Nanobody substitutions at the surface of a PqqA binding protein

The surface covered by this nanobody is a patch of helices and connecting loops, bordered by a short strand, on a PqqA binding protein from Gammaproteobacteria. It mixes hydrophobic side chains with polar and charged ones. None of the binders described here has been made or tested, and all structures and binding effects are predictions.

Target sequence: MNDLLTHELGLNTLLVDAQRVPAFNPMFRLQWEKAQDSYVLLYPEGMIKLNPSAGEILARVDGRQSEADITDALQQAFPEAGSLAGDVHEFMEVACEQNWIRFI

Starting nanobody: QVQLVESGGGLVQAGGSLRLSCAASRYVSLLNTPAWFRRAPGKEREFVAAIIGFARTTYYADSVKGRFTISRDHAKNTVSLQMNSLRPEDTAVYYCAIAGPYDDYDDPDAYDYWGQGTRVTVSA

Structure prediction before any mutation:
């Protein structure tokens, strides 16, 4: 498993990958779950509880917004977080590796 | 590999305050959850506080709510615990820990990286 704590990305990689558009793979659906007080990903055999930041990123995945658009929206919603491009990029890599999303 | 170093522990009178700090040796993503745990003499580690995500949502053990404040300075790669109105039962070794982006914040088994701890002693 990649260690998200230590990843550093080059500027060129961030700029190129930021234009990709994520979409959920058909078996996954994002839902707010009151019992878990969190976002969850639902799939036919169960659900995956998400940490709040993962949930905020995935809530903006709609098959139309690029990674850059999602990053900009998150930075506007959470201005004290500062730059989020690296964090969002790392998350998209993990989510794609887990097959939750694909890029169209 | 991330190394975590706690500081700020010491001896303090009941009712007093201390501020603990945890420095990480490398960049730590906002997707990772830093937390404080403590271990009192003869007891198991217990959750104290966590700060989660871009919104910096905070969670506290009931025993410390209203007295302790966790904060995170992402630019300095540090996490702090302000401890006010200290009581003798707060005497413990305090540990900084970091969990991955998907794990429950209050389970010590979810944390992959731990500091060596800093001792806090609260005298009557």
């Amino acid at each position: 498993m990649n260690d998200l704590l230590t990843h550093e990305l080059g500027l060129n990689t961030l700029l190129v990958d930021a234009q990709r558009v994520p979409a959920f793979n058909p078996m996954f659906r994002l839902q707010w779950e009151k019992a878990q007080d969190s976002y969850v990903l639902l799939y036919p055999e169960g659900m995956i509880k998400l940490n709040p930041s993962a949930g905020e990123i995935l809530a903006r995945v709609d098959g139309r917004q690029s990674e850059a658009d999602i990053t900009d929206a998150l930075q506007q919603a959470f201005p004290e977080a500062g730059s989020l491009a690296g964090d969002v990029h790392e998350f998209m890599e993990v989510a794609c590796e887990q097959n939750w999303i694909r890029f169209i | 590999q991330v190394q975590l170093v706690e500081s700020g522990g010491g001896l303090v009178q009941a009712g007093g305050s201390l501020r603990l700090s945890c420095a990480a040796s490398r960049y730590v993503s906002l997707l990772n959850t830093p937390a404080w745990f403590r271990r009192a003499p003869g007891k198991e580690r217990e959750f104290v506080a966590a700060i989660i995500g871009f919104a910096r949502t905070t969670y506290y053990a009931d025993s410390v709510k209203g007295r302790f404040t966790i904060s995170r300075d992402h630019a300095k790669n540090t996490v702090s615990l302000q401890m006010n109105s200290l009581r003798p039962e707060d005497t413990a070794v305090y540990y900084c820990a970091i969990a991955g982006p998907y794990d429950d914040y209050d389970d010590p088994d979810a944390y992959d990286y731990w500091g060596q701890g800093t001792r806090v002693t609260v005298s009557a």

Numbering runs sequentially along each chain and follows no antibody scheme. In the starting binder's CDR1 loop, Y27 and S29 hydrogen bond to target D87, L30 rests on target A81, and L31 meets target N51, S53 and F91. In CDR2, F54 lies among target S53, I57, L74, F78 and L84. In CDR3, P101 makes a backbone hydrogen bond to target N51, and Y102 lies against target V94 and W100. Each step alters the reference, meaning the best design so far, which at first is the starting nanobody.

What impact do L30A, F54Y and I98V together have on binding strength? Predicted binding strength decreases. The substitutions shorten the side chain on target A81, add a hydroxyl to the ring in a largely hydrophobic patch, and trim a residue with no stable target contact. The variant cannot be placed reliably on the target, so no new contacts show which change is responsible.

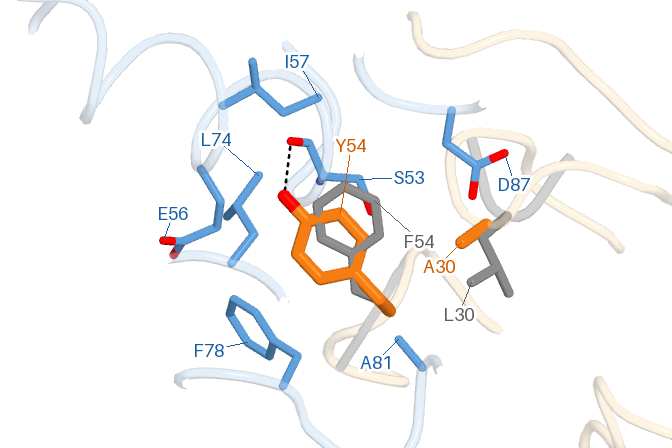
Binder substitutions F54Y and L30A near target I57, F78, A81 and D87, with old side chains in gray, new ones in orange and target residues in blue. These views use one predicted model apiece and draw its polar contacts as dashes; a bond that most other predictions lack is treated as absent in the text.

After V28T, how well does this binder bind? Probably about as well as before, according to the prediction. Neither valine nor the similarly shaped, more polar threonine keeps hold of the target. Binder I52 gains a contact with target N51 without evident benefit, and the reference stays.

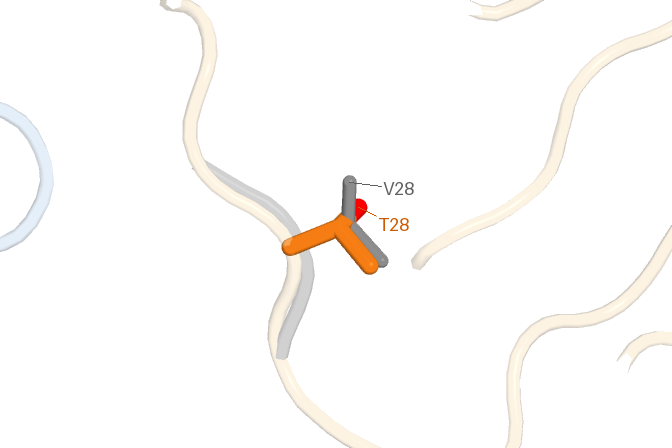
Binder substitution V28T, with the old binder laid onto the new pose and no target residue near enough to draw.

Do L30I, Y102M and Y113T leave binding unchanged? Yes, computed binding is essentially unchanged. Binder I30 gives up target A81 and only grazes target L84 and D87. Binder M102 retains target V94 and W100 and adds F91 and A95, suggesting that a flexible hydrophobic chain can stand in for the ring. Binder position 113 has no lasting contact either way. None of these substitutions is kept.

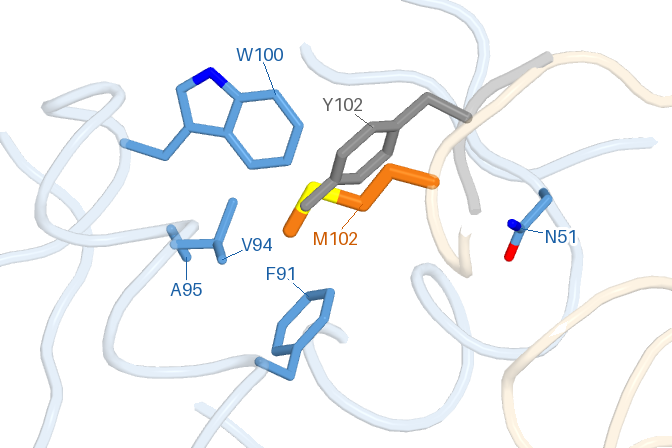
Binder substitution Y102M beside target F91, V94, A95 and W100.

If a binder differs from the reference only by L31F and I52V, how does its affinity compare? Predicted affinity is comparable. Binder F31 preserves the backbone hydrogen bond to target N51 and the contact with F91, while exchanging target S53 for I57, D87 and V88. Binder V52 still sits on target P52. The pair reaches more of the target without a net gain and is set aside.

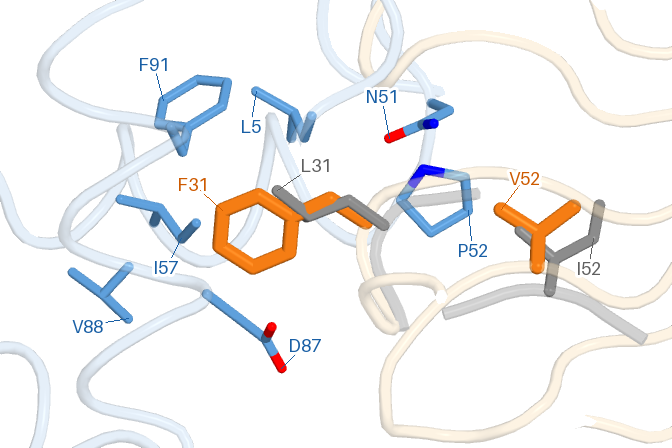
Binder substitutions L31F and I52V with target N51, P52, I57, D87, V88 and F91.

Does L31V compromise recognition of the target? No, predicted recognition improves greatly. Valine keeps the links to target N51 and F91 but lies against target A54 in place of S53. In the binder's CDR3, D103 gains a hydrogen bond between its backbone and that of target K49, while P101 loses a backbone bond to target N51. The shorter, branched side chain may let the loops seat more comfortably. This variant becomes the reference.

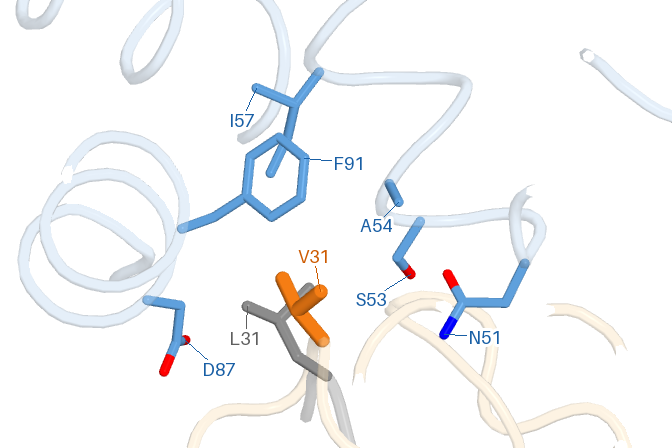
Binder substitution L31V among target N51, S53, A54 and F91.

How does S29K affect binding strength? Modelled binding strength falls sharply. Serine touches target D87 and hydrogen bonds to it, whereas lysine lies against target E90 and V94. A positive charge might seem suited to this acidic area, but it apparently cannot replace a short, well-placed hydrogen bond donor.

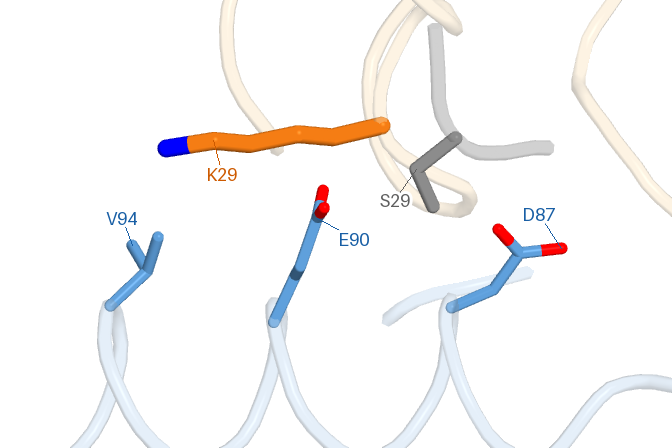
Binder substitution S29K with target D87, E90 and V94.

How well does the binder bind after F54T? It is expected to bind far less well than before. Phenylalanine makes a backbone hydrogen bond to target S53 and covers the hydrophobic group of target I57, L74, F78 and L84. No dependable bound arrangement emerges with threonine, which is plausibly too small and polar for this patch.

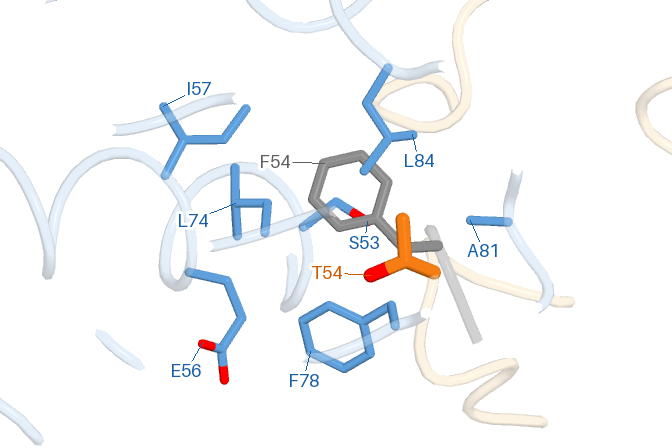
Binder substitution F54T near target S53, I57, L74, F78 and L84.

Is binding unchanged by P101I, Y102I and D103S? No, predicted binding goes down. Both isoleucines preserve the earlier contacts, and binder I101 adds target V94 and W100. Binder S103, however, only brushes target K49 and N51, where aspartate has a salt bridge and a backbone hydrogen bond with target K49 and also touches L50. A looser hold on the strand may be the cause, though the substitutions are not tested separately.

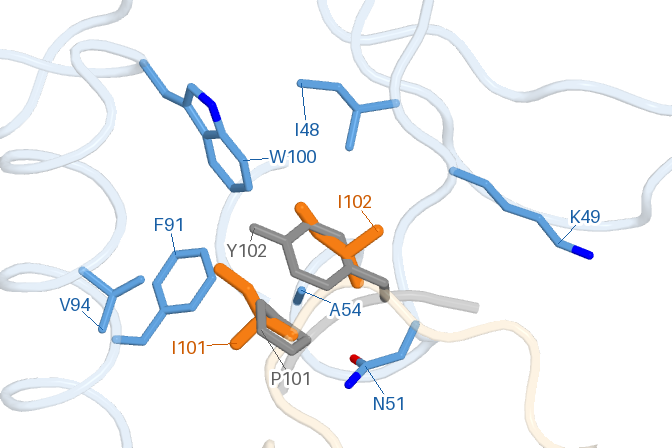
Binder substitutions P101I and Y102I with target I48, N51, F91, V94 and W100.

How would affinity compare if Y27N were the only difference from the reference? Computed affinity is roughly the same. Tyrosine hydrogen bonds to target D87, which the shorter asparagine scarcely reaches. That bond therefore seems more dispensable than the one from binder S29. The reference keeps Y27.

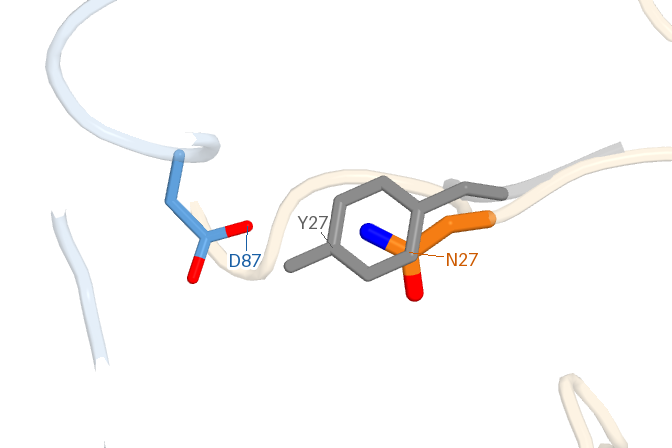
Binder substitution Y27N beside target D87.

Do L30F and G100V compromise recognition? Yes, predicted recognition is severely compromised. Binder F30 keeps the backbone hydrogen bond to target D87 and adds packing against target A81 and D87. Binder V100, like glycine, only skims target N51. Binder D103 loses contact with target L50, but these modest shifts do not explain so large a drop.

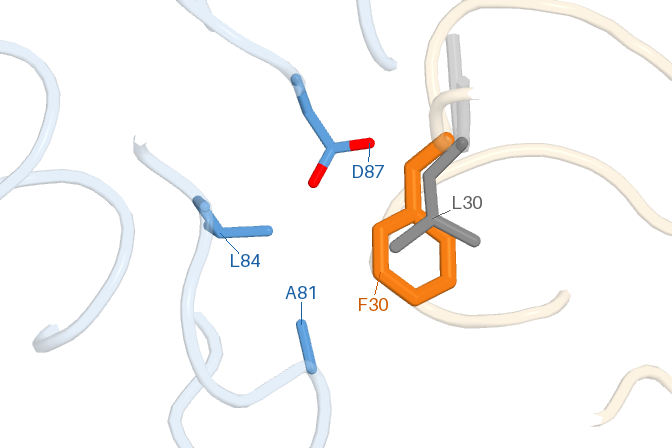
Binder substitution L30F near target A81, L84 and D87.

What do S29E, N32Y and D103P do to binding strength? It is predicted to decrease steeply, and the variant has no trustworthy placement on the target. Glutamate puts a negative charge where serine bonds to the acidic target D87. Proline lacks both the backbone NH and the charge of the aspartate that pairs with target K49. Tyrosine adds bulk where asparagine has no stable contact. Any of these could contribute.

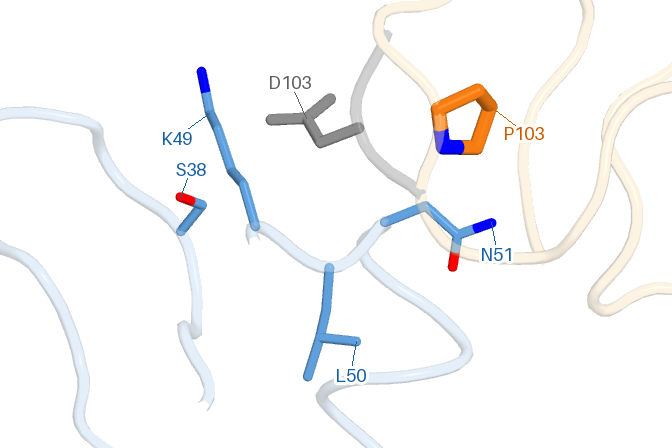
Binder substitution D103P near target K49, L50 and N51, with the variant laid onto the earlier design's pose.

After G100H and P101N, how well does this binder bind? The prediction is that it binds less well. Binder H100 finds no lasting partner, and N101 loses proline's backbone bond with target N51 and its packing against target F91. Binder Y102 also lets go of target W100, and binder D103 loses its backbone bond with target K49 and its contact with L50. The pair appears to unsettle this stretch of CDR3.

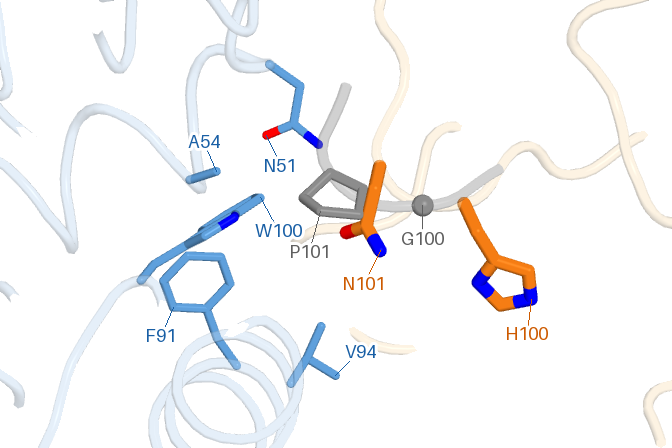
Binder substitutions P101N and G100H with target N51, F91, V94 and W100.

Do V31L and P101L leave binding unchanged? No, computed binding goes down. Both positions keep their backbone bonds to target N51 and their contacts with target F91. Binder L31 exchanges target A54 for S53, I57 and D87, while binder L101 adds target V94. The decline fits the earlier preference for valine at binder position 31, but the share due to P101L is unknown.

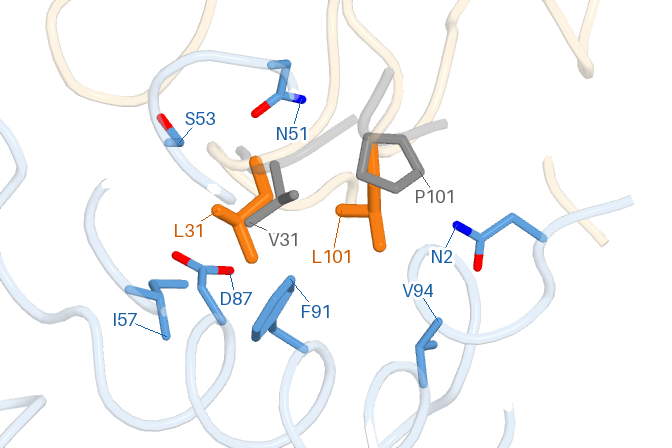
Binder substitutions V31L and P101L among target N51, S53, I57, D87, F91 and V94.

If only A55V and D103G separate a variant from the reference, how does its affinity compare? Predicted affinity is much higher. Alanine touches just target F78, whereas valine also meets target P52 and S53 and makes a backbone hydrogen bond to the latter. Binder G103 gives up the salt bridge and packing at the strand but keeps its backbone bond with target K49. Elsewhere, binder V31 gains target I57 and D87, binder Y102 gains target L50, and binder R56 loses its bond to the backbone of target E80. Fuller packing in CDR2, a more pliable CDR3 or both may be responsible. Both substitutions enter the reference.

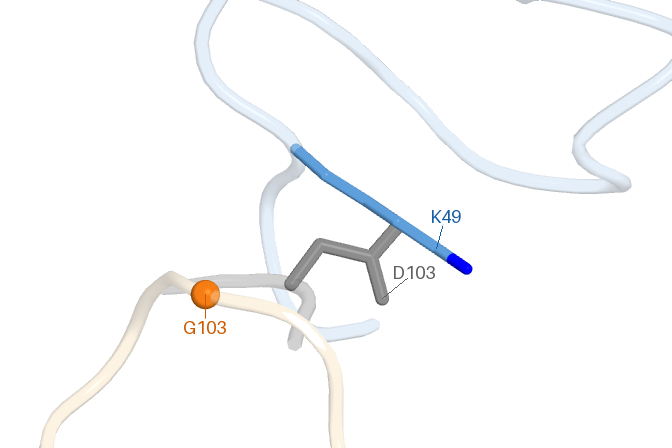
Binder substitution D103G beside target K49, with the old binder laid onto the new pose.

Is recognition of the target compromised by F54V? No, modelled recognition is about the same. Valine loses target E56, I57 and L74 but retains S53, F78 and L84, along with the backbone bond. Neighbouring binder V55 shifts its packing from target S53 to E56. Valine and threonine are similar in size, so the contrast with F54T suggests that hydrophobic character matters more than a ring, although the reference differs between those steps. F54V is not kept.

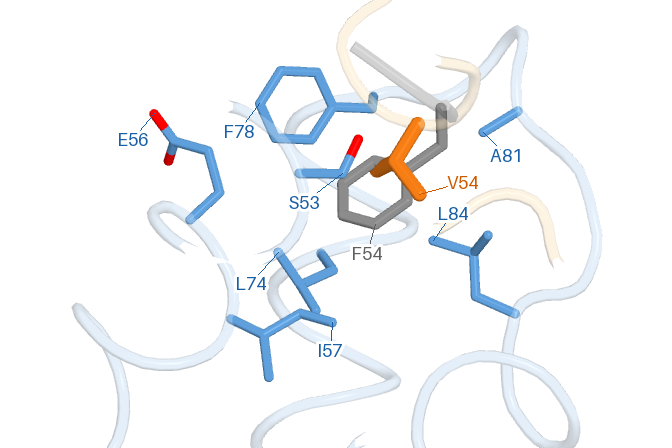
Binder substitution F54V with target S53, E56, I57, L74, F78 and L84.

What is the impact of L30G on binding strength? Predicted binding strength is essentially unaffected. Glycine loses leucine's packing against target L84 and D87, and binder V31 loses target I57, yet the backbone hydrogen bond to target D87 survives. The leucine side chain seems to add little. The reference stays as it is.

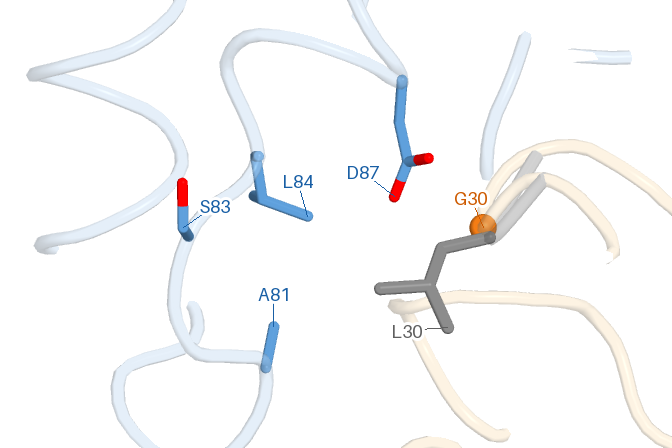
Binder substitution L30G near target A81, S83, L84 and D87.

With I52S and P101A, how well does the binder bind? It is expected to bind about as well as before. Binder S52 keeps target P52 but not N51, and binder A101 preserves proline's backbone bond with target N51 and its contact with F91. Binder G100 gains a backbone bond to target N51 and binder V55 reaches target E56, while binder V31 loses target S53 and I57. These changes may balance out, and neither substitution is carried forward.

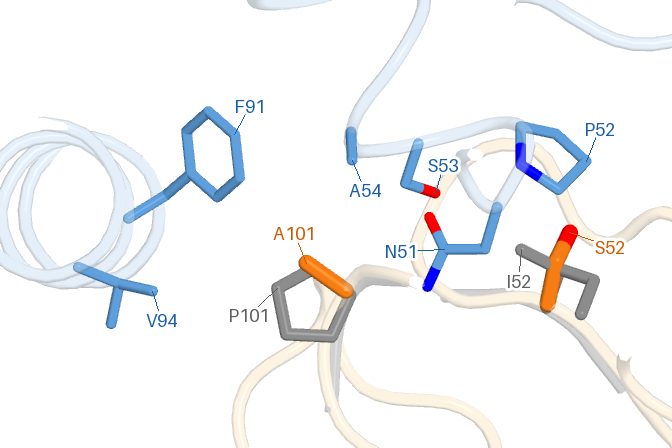
Binder substitutions P101A and I52S with target N51, P52, S53 and F91.

Do L30K, F54I and V55T leave binding unchanged? No, predicted binding goes up. Binder K30 leaves target L84 but still holds D87, and it adds hydrogen bonds to the backbone of target A81 and S83, a role suited to a long chain ending in an amine. Binder I54 retains target S53, I57, F78 and L84 while losing E56 and L74. Binder T55 keeps target P52 and F78 but releases S53, and binder R56 now rests against target E80. The lysine's new bonds are a plausible source of the gain, but no variant isolates them. All three substitutions are kept.

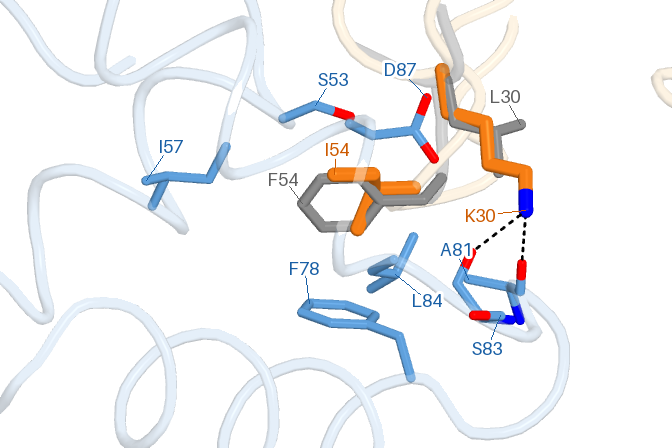
Binder substitutions F54I and L30K among target S53, I57, F78, A81, S83, L84 and D87.

This variant is the best of the series. It differs from the start by L30K, L31V, F54I, A55T and D103G, and it is predicted to bind far better, through a confidently modelled interface.

Final sequence: QVQLVESGGGLVQAGGSLRLSCAASRYVSKVNTPAWFRRAPGKEREFVAAIIGITRTTYYADSVKGRFTISRDHAKNTVSLQMNSLRPEDTAVYYCAIAGPYGDYDDPDAYDYWGQGTRVTVSA

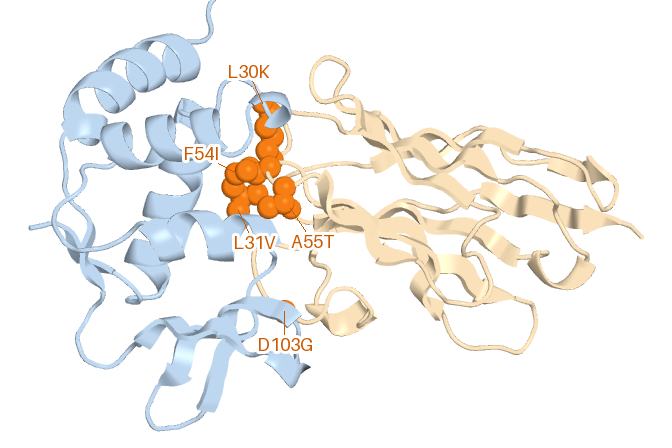
The whole final complex, with the target in pale blue, the binder in pale orange and the side chains that differ from the start as orange spheres.

Against this target, the predictions favor a CDR1 with serine at position 29 to hydrogen bond with target D87, and a compact valine at 31 against target A54 and F91. Binder positions 27 and 28 are more forgiving. Position 30 can hold target D87 through its backbone alone, while lysine there also reaches the adjacent target loop.

In CDR2, they favor a hydrophobic residue at 54, whether phenylalanine, valine or isoleucine, against target F78 and L84. The leading designs pair it with a small branched residue at 55 on target P52 and F78. In CDR3, they favor backbone hydrogen bonds from positions 101 and 103 to target N51 and K49, with a sizeable hydrophobic or aromatic residue at 102 against target W100. Binder position 103 need not be charged, and in the final design binder D104 forms the salt bridge with target K49.

The clearest things to avoid in the binder are lysine at 29 and threonine at 54, each predicted to be very costly alone. Combinations that put bulk at 100 or disturb the backbone bond at 103 also fare poorly. Larger side chains often touch more of this target without improving predicted binding, so the predictions favor a close fit that preserves the backbone hydrogen bonds.